Client: The target is an integrase from Bacillales, possibly a single domain of it. Where does my 63-residue minibinder sit?

Target: MGQETITLTTTELKKVLVIEKLVAKSLTSEDAATALGLSKRQVLRLKARYIKEGAKGIVHKNRGRKPSHTIPESIREQVVSLYEQKYYGSNNSHLSELLEEHEQLDLSVSSVRRILVVRFLNSVT

Starting binder: SEIDLMLSKLRRAVERGDEDSGRYIGMFFNIVGDELSEEQMREFLEIKELNRKVRAIQELLNQ

Structure prediction before any mutation:
């Protein structure tokens, strides 16, 4: 019914096919990470989403990333708070992964970097 | 550049002996440390050393 309407980019199709092989145990998570250019943890998240939601979970994830300038102020404040209280010391890539995995905040590395740069400039008078 | 602005602000905070200067140093490096040019890295290391000296002086004055 709804599954036949999913339109995939070339990148999204590659993710679906690789994750299908991972779920079928035809590919290790390490090999899937290499094939997709992702961390092992990101691959395992895609696997879990695929098991739960099928291809829709993978396509939707890619389309949820937002540029930093469109992100609501409340979300930016939340990111700063989490960075300062829970994730201090993380680089931008790791913080992006932690926010997605543990806080359900789907932010690109560039968005995370921009939020923190702005915080730094505002904090240091 | 944006990093040069951040370095300028960081240096000023260190020079005035800002109590949060160590935190700002760590934050700067966590955000943009992977992006620094050779010149920017040298400036950052100079700022870290200046902070160490300023902190040592502050500790002496508080004895």

Consultant: Its first two helices lie against the target's helical stretch from Arg113 to Ser123, the following Val124 and Thr125, and a patch from Tyr83 to Asn92. Residues numbered 83 or higher are always the target's here, and lower ones the binder's. Every structure and outcome I describe is computed, not measured.

Client: For the first round, what does Met6→Phe do to target engagement?

Consultant: Probably much weaker engagement. Met6, in the first helix, rests against Val117, Phe120 and Leu121. With phenylalanine, no reliable bound arrangement emerges. The ring is hydrophobic too, but may not fit where a flexible chain does.

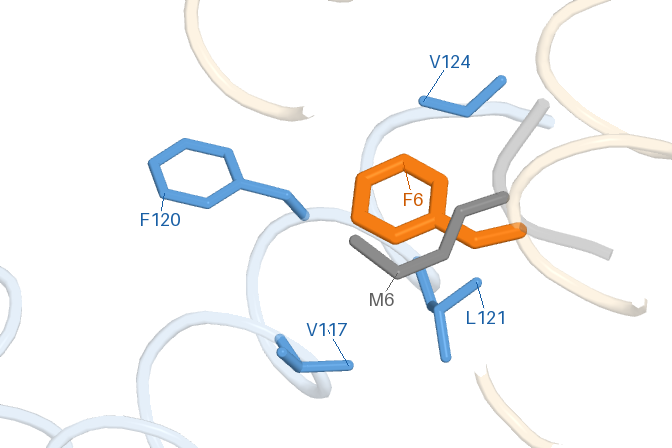
Met6→Phe beside Val117, Phe120, Leu121 and Val124, with the old side chain gray, the new one orange and target residues blue. These views use one predicted model apiece and draw its polar contacts as dashes; the text goes by what most predictions agree on, which may be fewer bonds.

Client: Would Arg23→Ala outcompete the incumbent, our best design so far?

Consultant: Plausibly not; they look evenly matched. Arg23, in the second helix, only grazes Glu84 and Tyr88, and alanine still brushes Tyr88. The long charged chain seems to add little. The starting design stays.

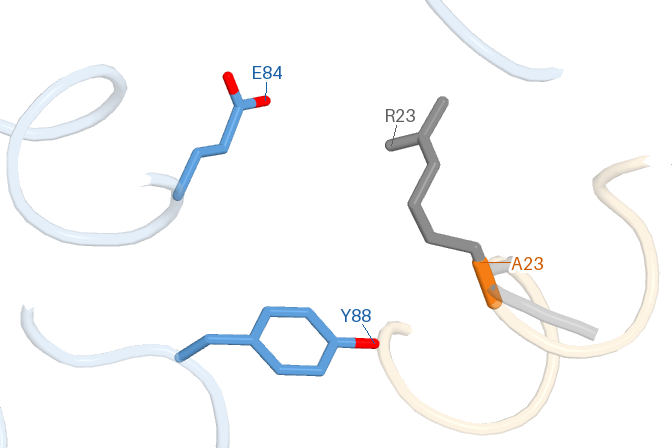
Arg23→Ala near Glu84 and Tyr88.

Client: Does Arg16→Lys improve binding, or is it a liability?

Consultant: Neither; it's predicted to be neutral. Arg16, in the first helix, hydrogen-bonds to Thr125, whereas lysine finds no lasting partner. That bond appears dispensable, though arginine stays.

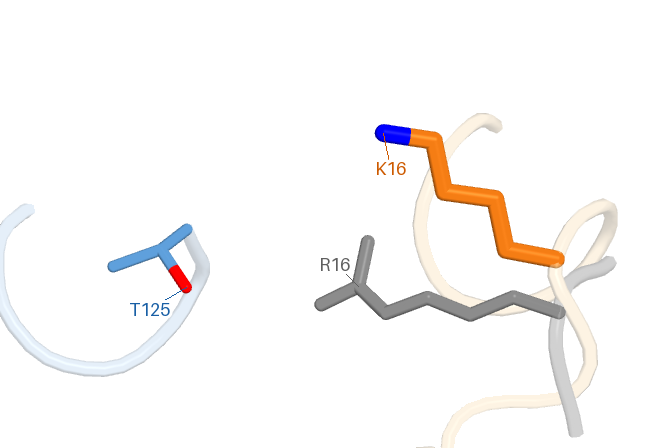
Arg16→Lys near Thr125.

Client: Should I expect Asn30→Ser to leave binding intact, or change it?

Consultant: Expect a change for the better. Both residues, on the second helix, hydrogen-bond to Tyr83 and touch Gly89. Elsewhere, Arg23 settles against Tyr88 and Met27 against Tyr83, while Glu2 loses its salt bridge to Arg114. The smaller polar side chain may let the helix nestle closer. Ser30 joins the incumbent.

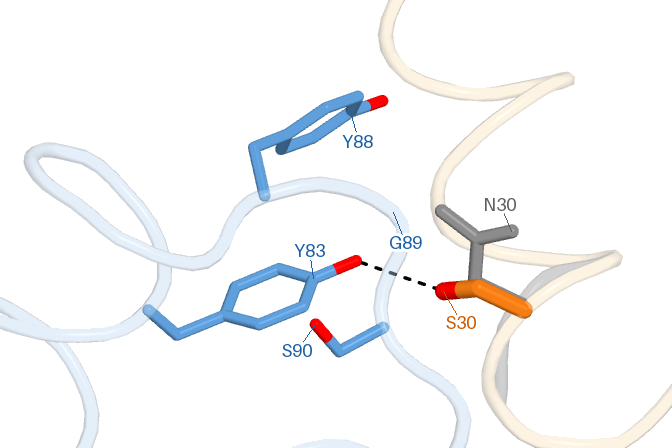
Asn30→Ser with Tyr83, Tyr88, Gly89 and Ser90.

Client: Predict the consequence of Met27→Tyr for target engagement.

Consultant: Probably weaker engagement. From the second helix, Met27 lies against Tyr83, Arg119 and Phe120, and its backbone hydrogen-bonds to Tyr88. Tyrosine touches Tyr83 and Tyr88 but gives up Arg119, Phe120 and that bond. Its rigid ring presumably cannot follow methionine's path.

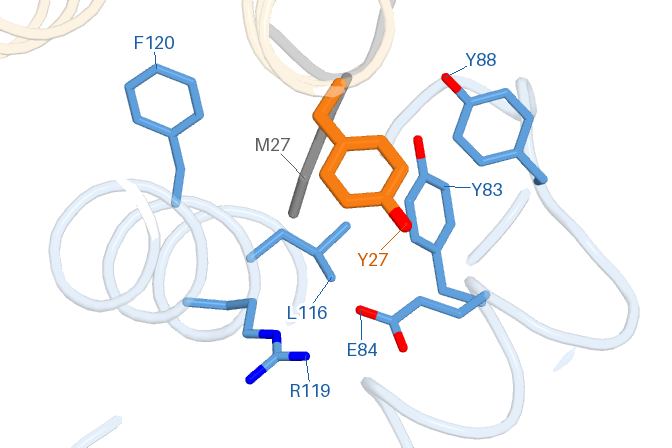
Met27→Tyr among Tyr83, Tyr88, Arg119 and Phe120.

Client: Would the Arg23→Leu variant outcompete the incumbent?

Consultant: Plausibly not; the prediction is about even. Leucine keeps both the backbone hydrogen bond to Tyr88 and the packing against it. Trading charge for an aliphatic chain seems to gain nothing, so the replacement isn't kept.

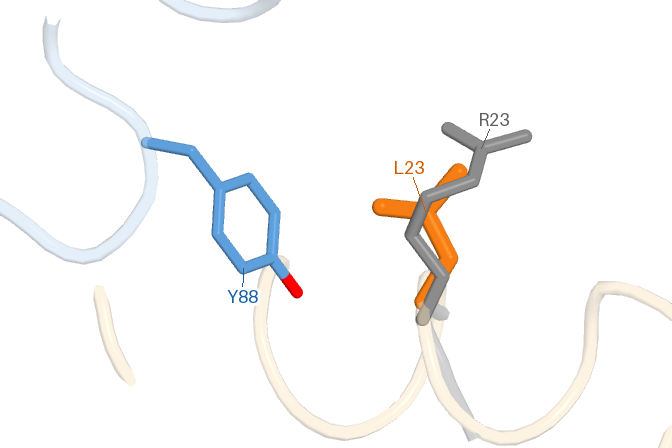
Arg23→Leu beside Tyr88.

Client: Does Met6→Gln improve binding, or is it a liability?

Consultant: It's a serious predicted liability. Methionine's contacts with Val117, Phe120 and Leu121 give way to an uncertain placement of the binder. Glutamine has similar reach, but its polar amide likely suits this greasy patch poorly.

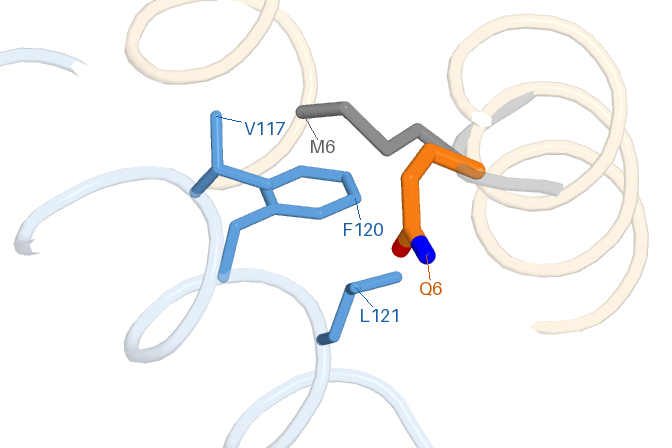
Met6→Gln, laid onto the earlier design's pose, with Val117, Phe120 and Leu121.

Client: Should I expect Ile31→Asn to leave binding intact?

Consultant: Expect it to change, much for the worse. Ile31, in the second helix, presses on Leu116 while its backbone hydrogen-bonds to Asn92. The asparagine variant has no convincing docked position, perhaps because burying an amide against leucine costs it water without offering a partner.

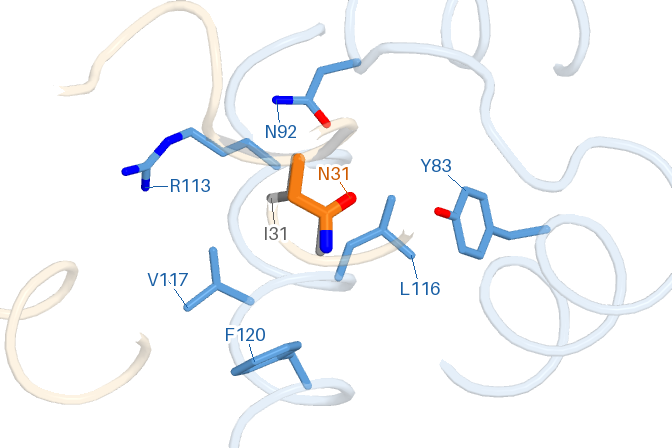
Ile31→Asn, laid onto the earlier design's pose, with Asn92, Leu116 and Val117.

Client: What do you predict for engagement with Met6→Val?

Consultant: Probably far weaker engagement. The binder again cannot be placed with confidence. Valine is nonpolar but short and branched, and may fail to span Val117, Phe120 and Leu121 as methionine does.

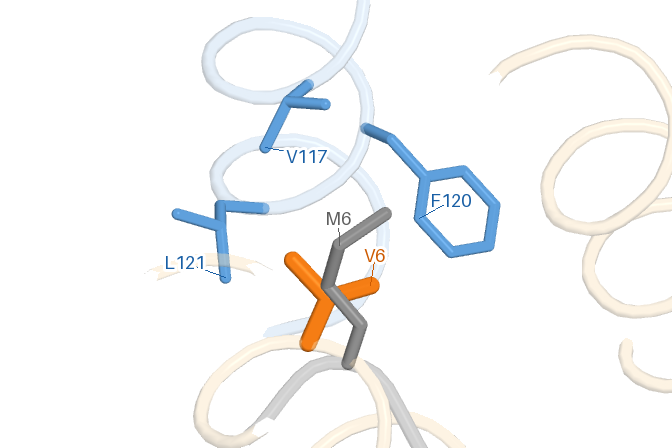
Met6→Val facing Val117, Phe120 and Leu121.

Client: Would Arg23→Tyr outcompete the incumbent for the target?

Consultant: Yes, plausibly by a wide margin. Tyrosine keeps arginine's backbone hydrogen bond and packing with Tyr88. Elsewhere, Tyr24 now meets Phe120, Met27 meets Leu116 and Ile31 meets Val117, although Tyr24 loses its hydrogen bond to the Ser123 backbone. I infer that a ring against Tyr88 seats the second helix more snugly, which leucine apparently doesn't. The incumbent now carries Tyr23 and Ser30.

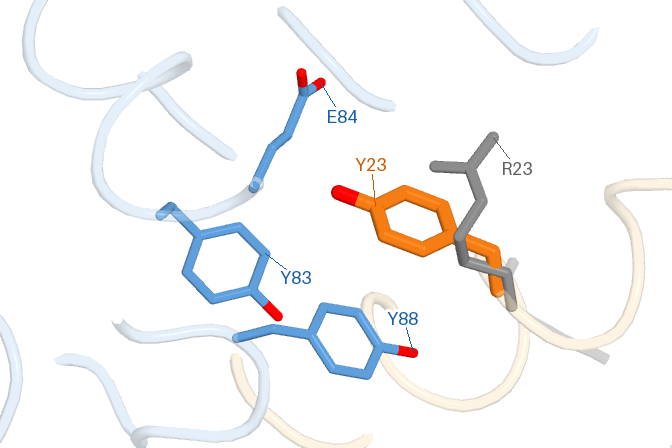
Arg23→Tyr with Tyr83, Glu84 and Tyr88.

Client: Is Lys9→Gln an improvement or a liability?

Consultant: It's a liability in the prediction. Lys9, in the first helix, lies along Leu121 and Val124 and hydrogen-bonds to the Val124 backbone. Glutamine bonds to both backbones but stops packing against Leu121. The Arg16 bond to Thr125 also goes, as do the contacts of Tyr24 with Phe120 and Ile31 with Val117. The new bond apparently cannot repay the lost packing.

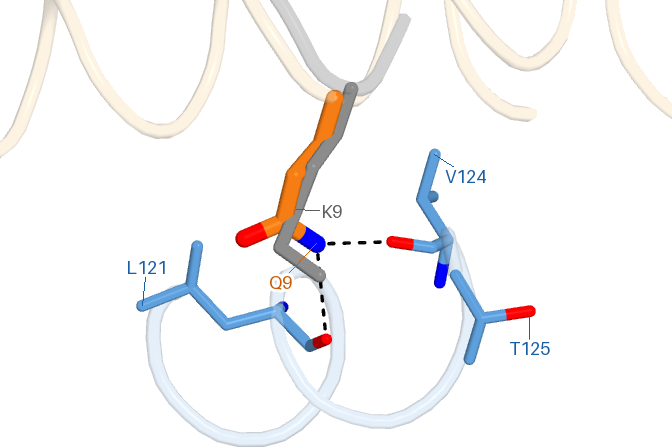
Lys9→Gln beside Leu121, Val124 and Thr125.

Client: Will Phe28→Gln leave binding intact, or change it?

Consultant: It's expected to change it greatly, for the worse. Phe28, in the second helix, meets the ring of Phe120. With glutamine there is no trustworthy bound structure, suggesting that Phe120 needs nonpolar cover here.

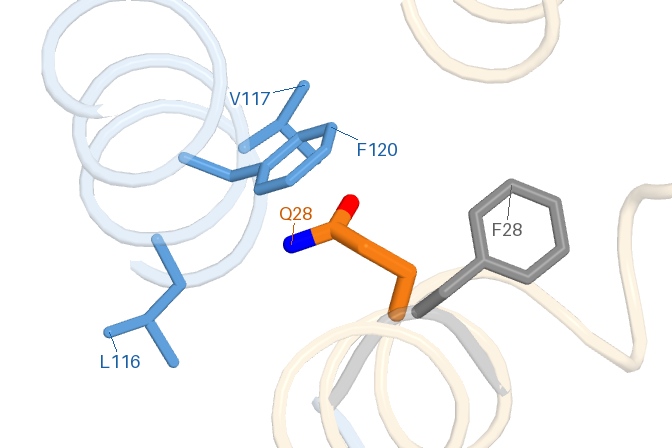
Phe28→Gln with Leu116, Val117 and Phe120.

Client: This round is Glu2→Phe. Predict its effect on engagement.

Consultant: Probably weaker engagement. Glu2, at the start of the first helix, forms salt bridges with Arg113 and Arg114 and touches Val117. Phenylalanine leans on Arg113 and Val117 but cannot pair with the positive charges, which likely explains the loss.

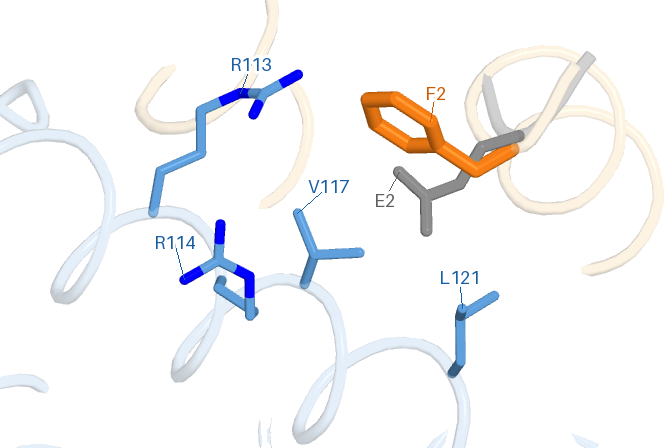
Glu2→Phe near Arg113, Arg114 and Val117.

Client: Would Tyr24→Glu outcompete the incumbent?

Consultant: No, plausibly it would lose. Tyr24, in the second helix, covers Phe120, Ser123 and Val124. Glutamate reaches only Val124, and Ile31 slips off Val117. A smaller, charged group seems a poor cover for this largely nonpolar surface.

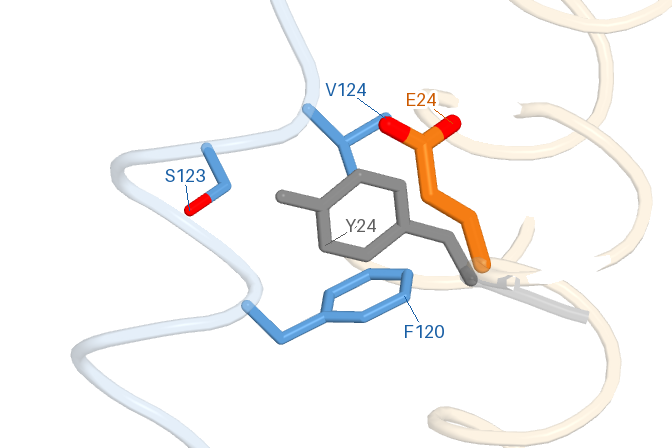
Tyr24→Glu against Phe120, Ser123 and Val124.

Client: Does Tyr24→Phe improve binding, or is it a liability?

Consultant: Neither; it's modelled as neutral. Phenylalanine covers the same Phe120, Ser123 and Val124, so the ring appears to matter more than the hydroxyl. The incumbent keeps tyrosine.

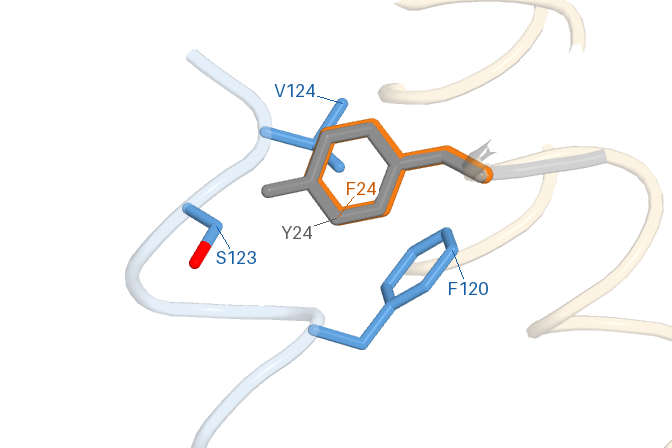
Tyr24→Phe against Phe120, Ser123 and Val124.

Client: Should I expect Tyr23→His to leave binding intact, or change it?

Consultant: Expect it to stay intact. Histidine preserves the backbone hydrogen bond and packing with Tyr88. Arginine and leucine make those contacts too, so contacts alone don't explain the preference, but a flat aromatic ring may. Tyr23 remains.

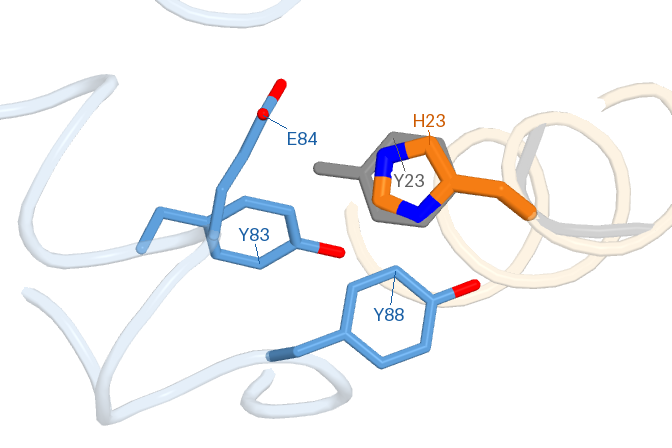
Tyr23→His with Tyr83, Glu84 and Tyr88.

Client: Predict the consequence of Ile31→Met for engagement.

Consultant: Probably much weaker engagement. Methionine retains the backbone bond to Asn92 and the contacts with Leu116 and Val117, and adds Phe120, while Tyr24 loses Phe120. The longer chain may crowd that ring, but the contacts don't readily explain so large a drop.

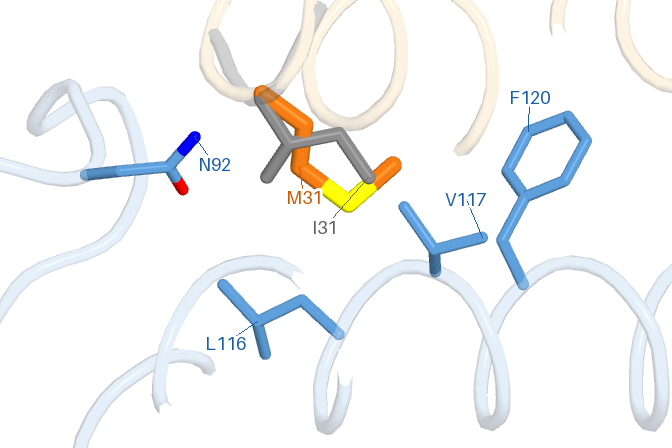
Ile31→Met among Asn92, Leu116, Val117 and Phe120.

Client: Would the Lys9→Pro variant outcompete the incumbent?

Consultant: No, it's predicted to lose. Proline touches Val124 but lacks lysine's hydrogen bond and its Leu121 contact. Glu2 leaves Val117, Leu5 leaves Leu121, and Arg16 trades Thr125 for the Val124 backbone, while Tyr24 regains its bond to the Ser123 backbone. Proline may distort the first helix, since it has no backbone hydrogen to donate.

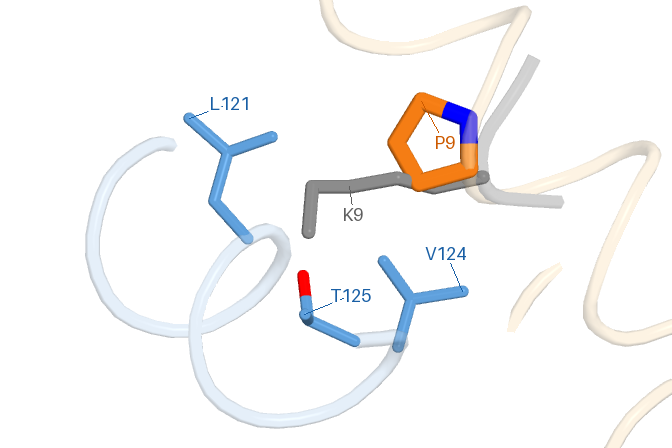
Lys9→Pro beside Leu121, Val124 and Thr125.

Client: Does Met6→Ala improve binding, or is it a liability?

Consultant: It's a large computed liability. Alanine keeps Phe120 but no longer reaches Val117 or Leu121. Tyr24 exchanges its Phe120 contact for a bond to the Ser123 backbone, Met27 leaves Leu116, and Ile31 leaves Val117. Underfilling this spot seems to loosen the neighboring helix too.

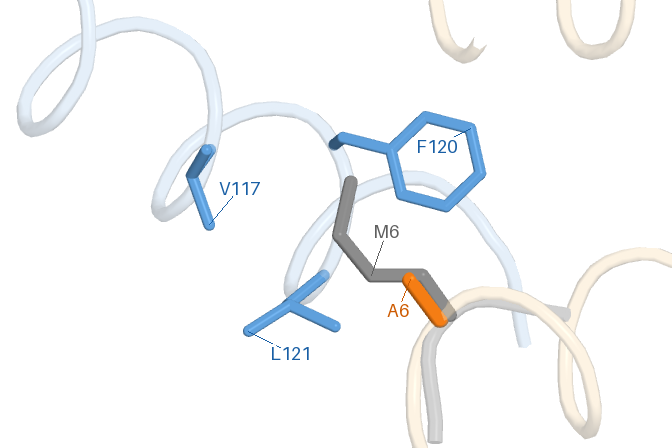
Met6→Ala facing Val117, Phe120 and Leu121.

Client: Which design comes out best overall?

Consultant: The one with the replacements Asn30→Ser and Arg23→Tyr. It is predicted to bind far better than the start, with a confidently modelled interface.

Final binder: SEIDLMLSKLRRAVERGDEDSGYYIGMFFSIVGDELSEEQMREFLEIKELNRKVRAIQELLNQ

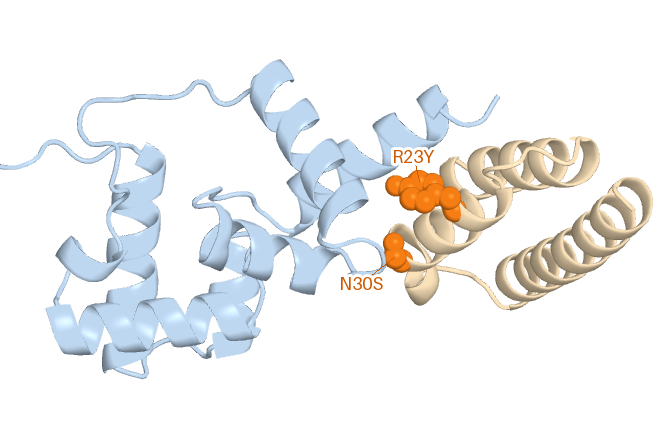
The final complex, with the target pale blue, the binder pale orange and the side chains changed from the start as orange spheres.

Client: So what does this target want from a binder?

Consultant: The predictions favor closely fitted nonpolar cover over Leu116, Val117, Phe120 and Leu121. That means flexible methionines at binder positions 6 and 27, phenylalanine at 28 and isoleucine at 31. They also favor rings alongside: tyrosine or histidine at 23 against Tyr88, and tyrosine or phenylalanine at 24 over Phe120 and Val124. Around the edge, they prefer a small serine at 30 by Tyr83, glutamate at 2 facing Arg113 and Arg114, and lysine at 9 along Leu121. Position 16 accepts arginine or lysine.

They argue against polar replacements at 6, 28 and 31, a negative charge at 24, losing the charge at 2, and glutamine or proline at 9. Hydrophobicity alone doesn't suffice either: phenylalanine, valine or alanine at 6, tyrosine at 27 and methionine at 31 are all expected to weaken binding, so shape appears to matter as well.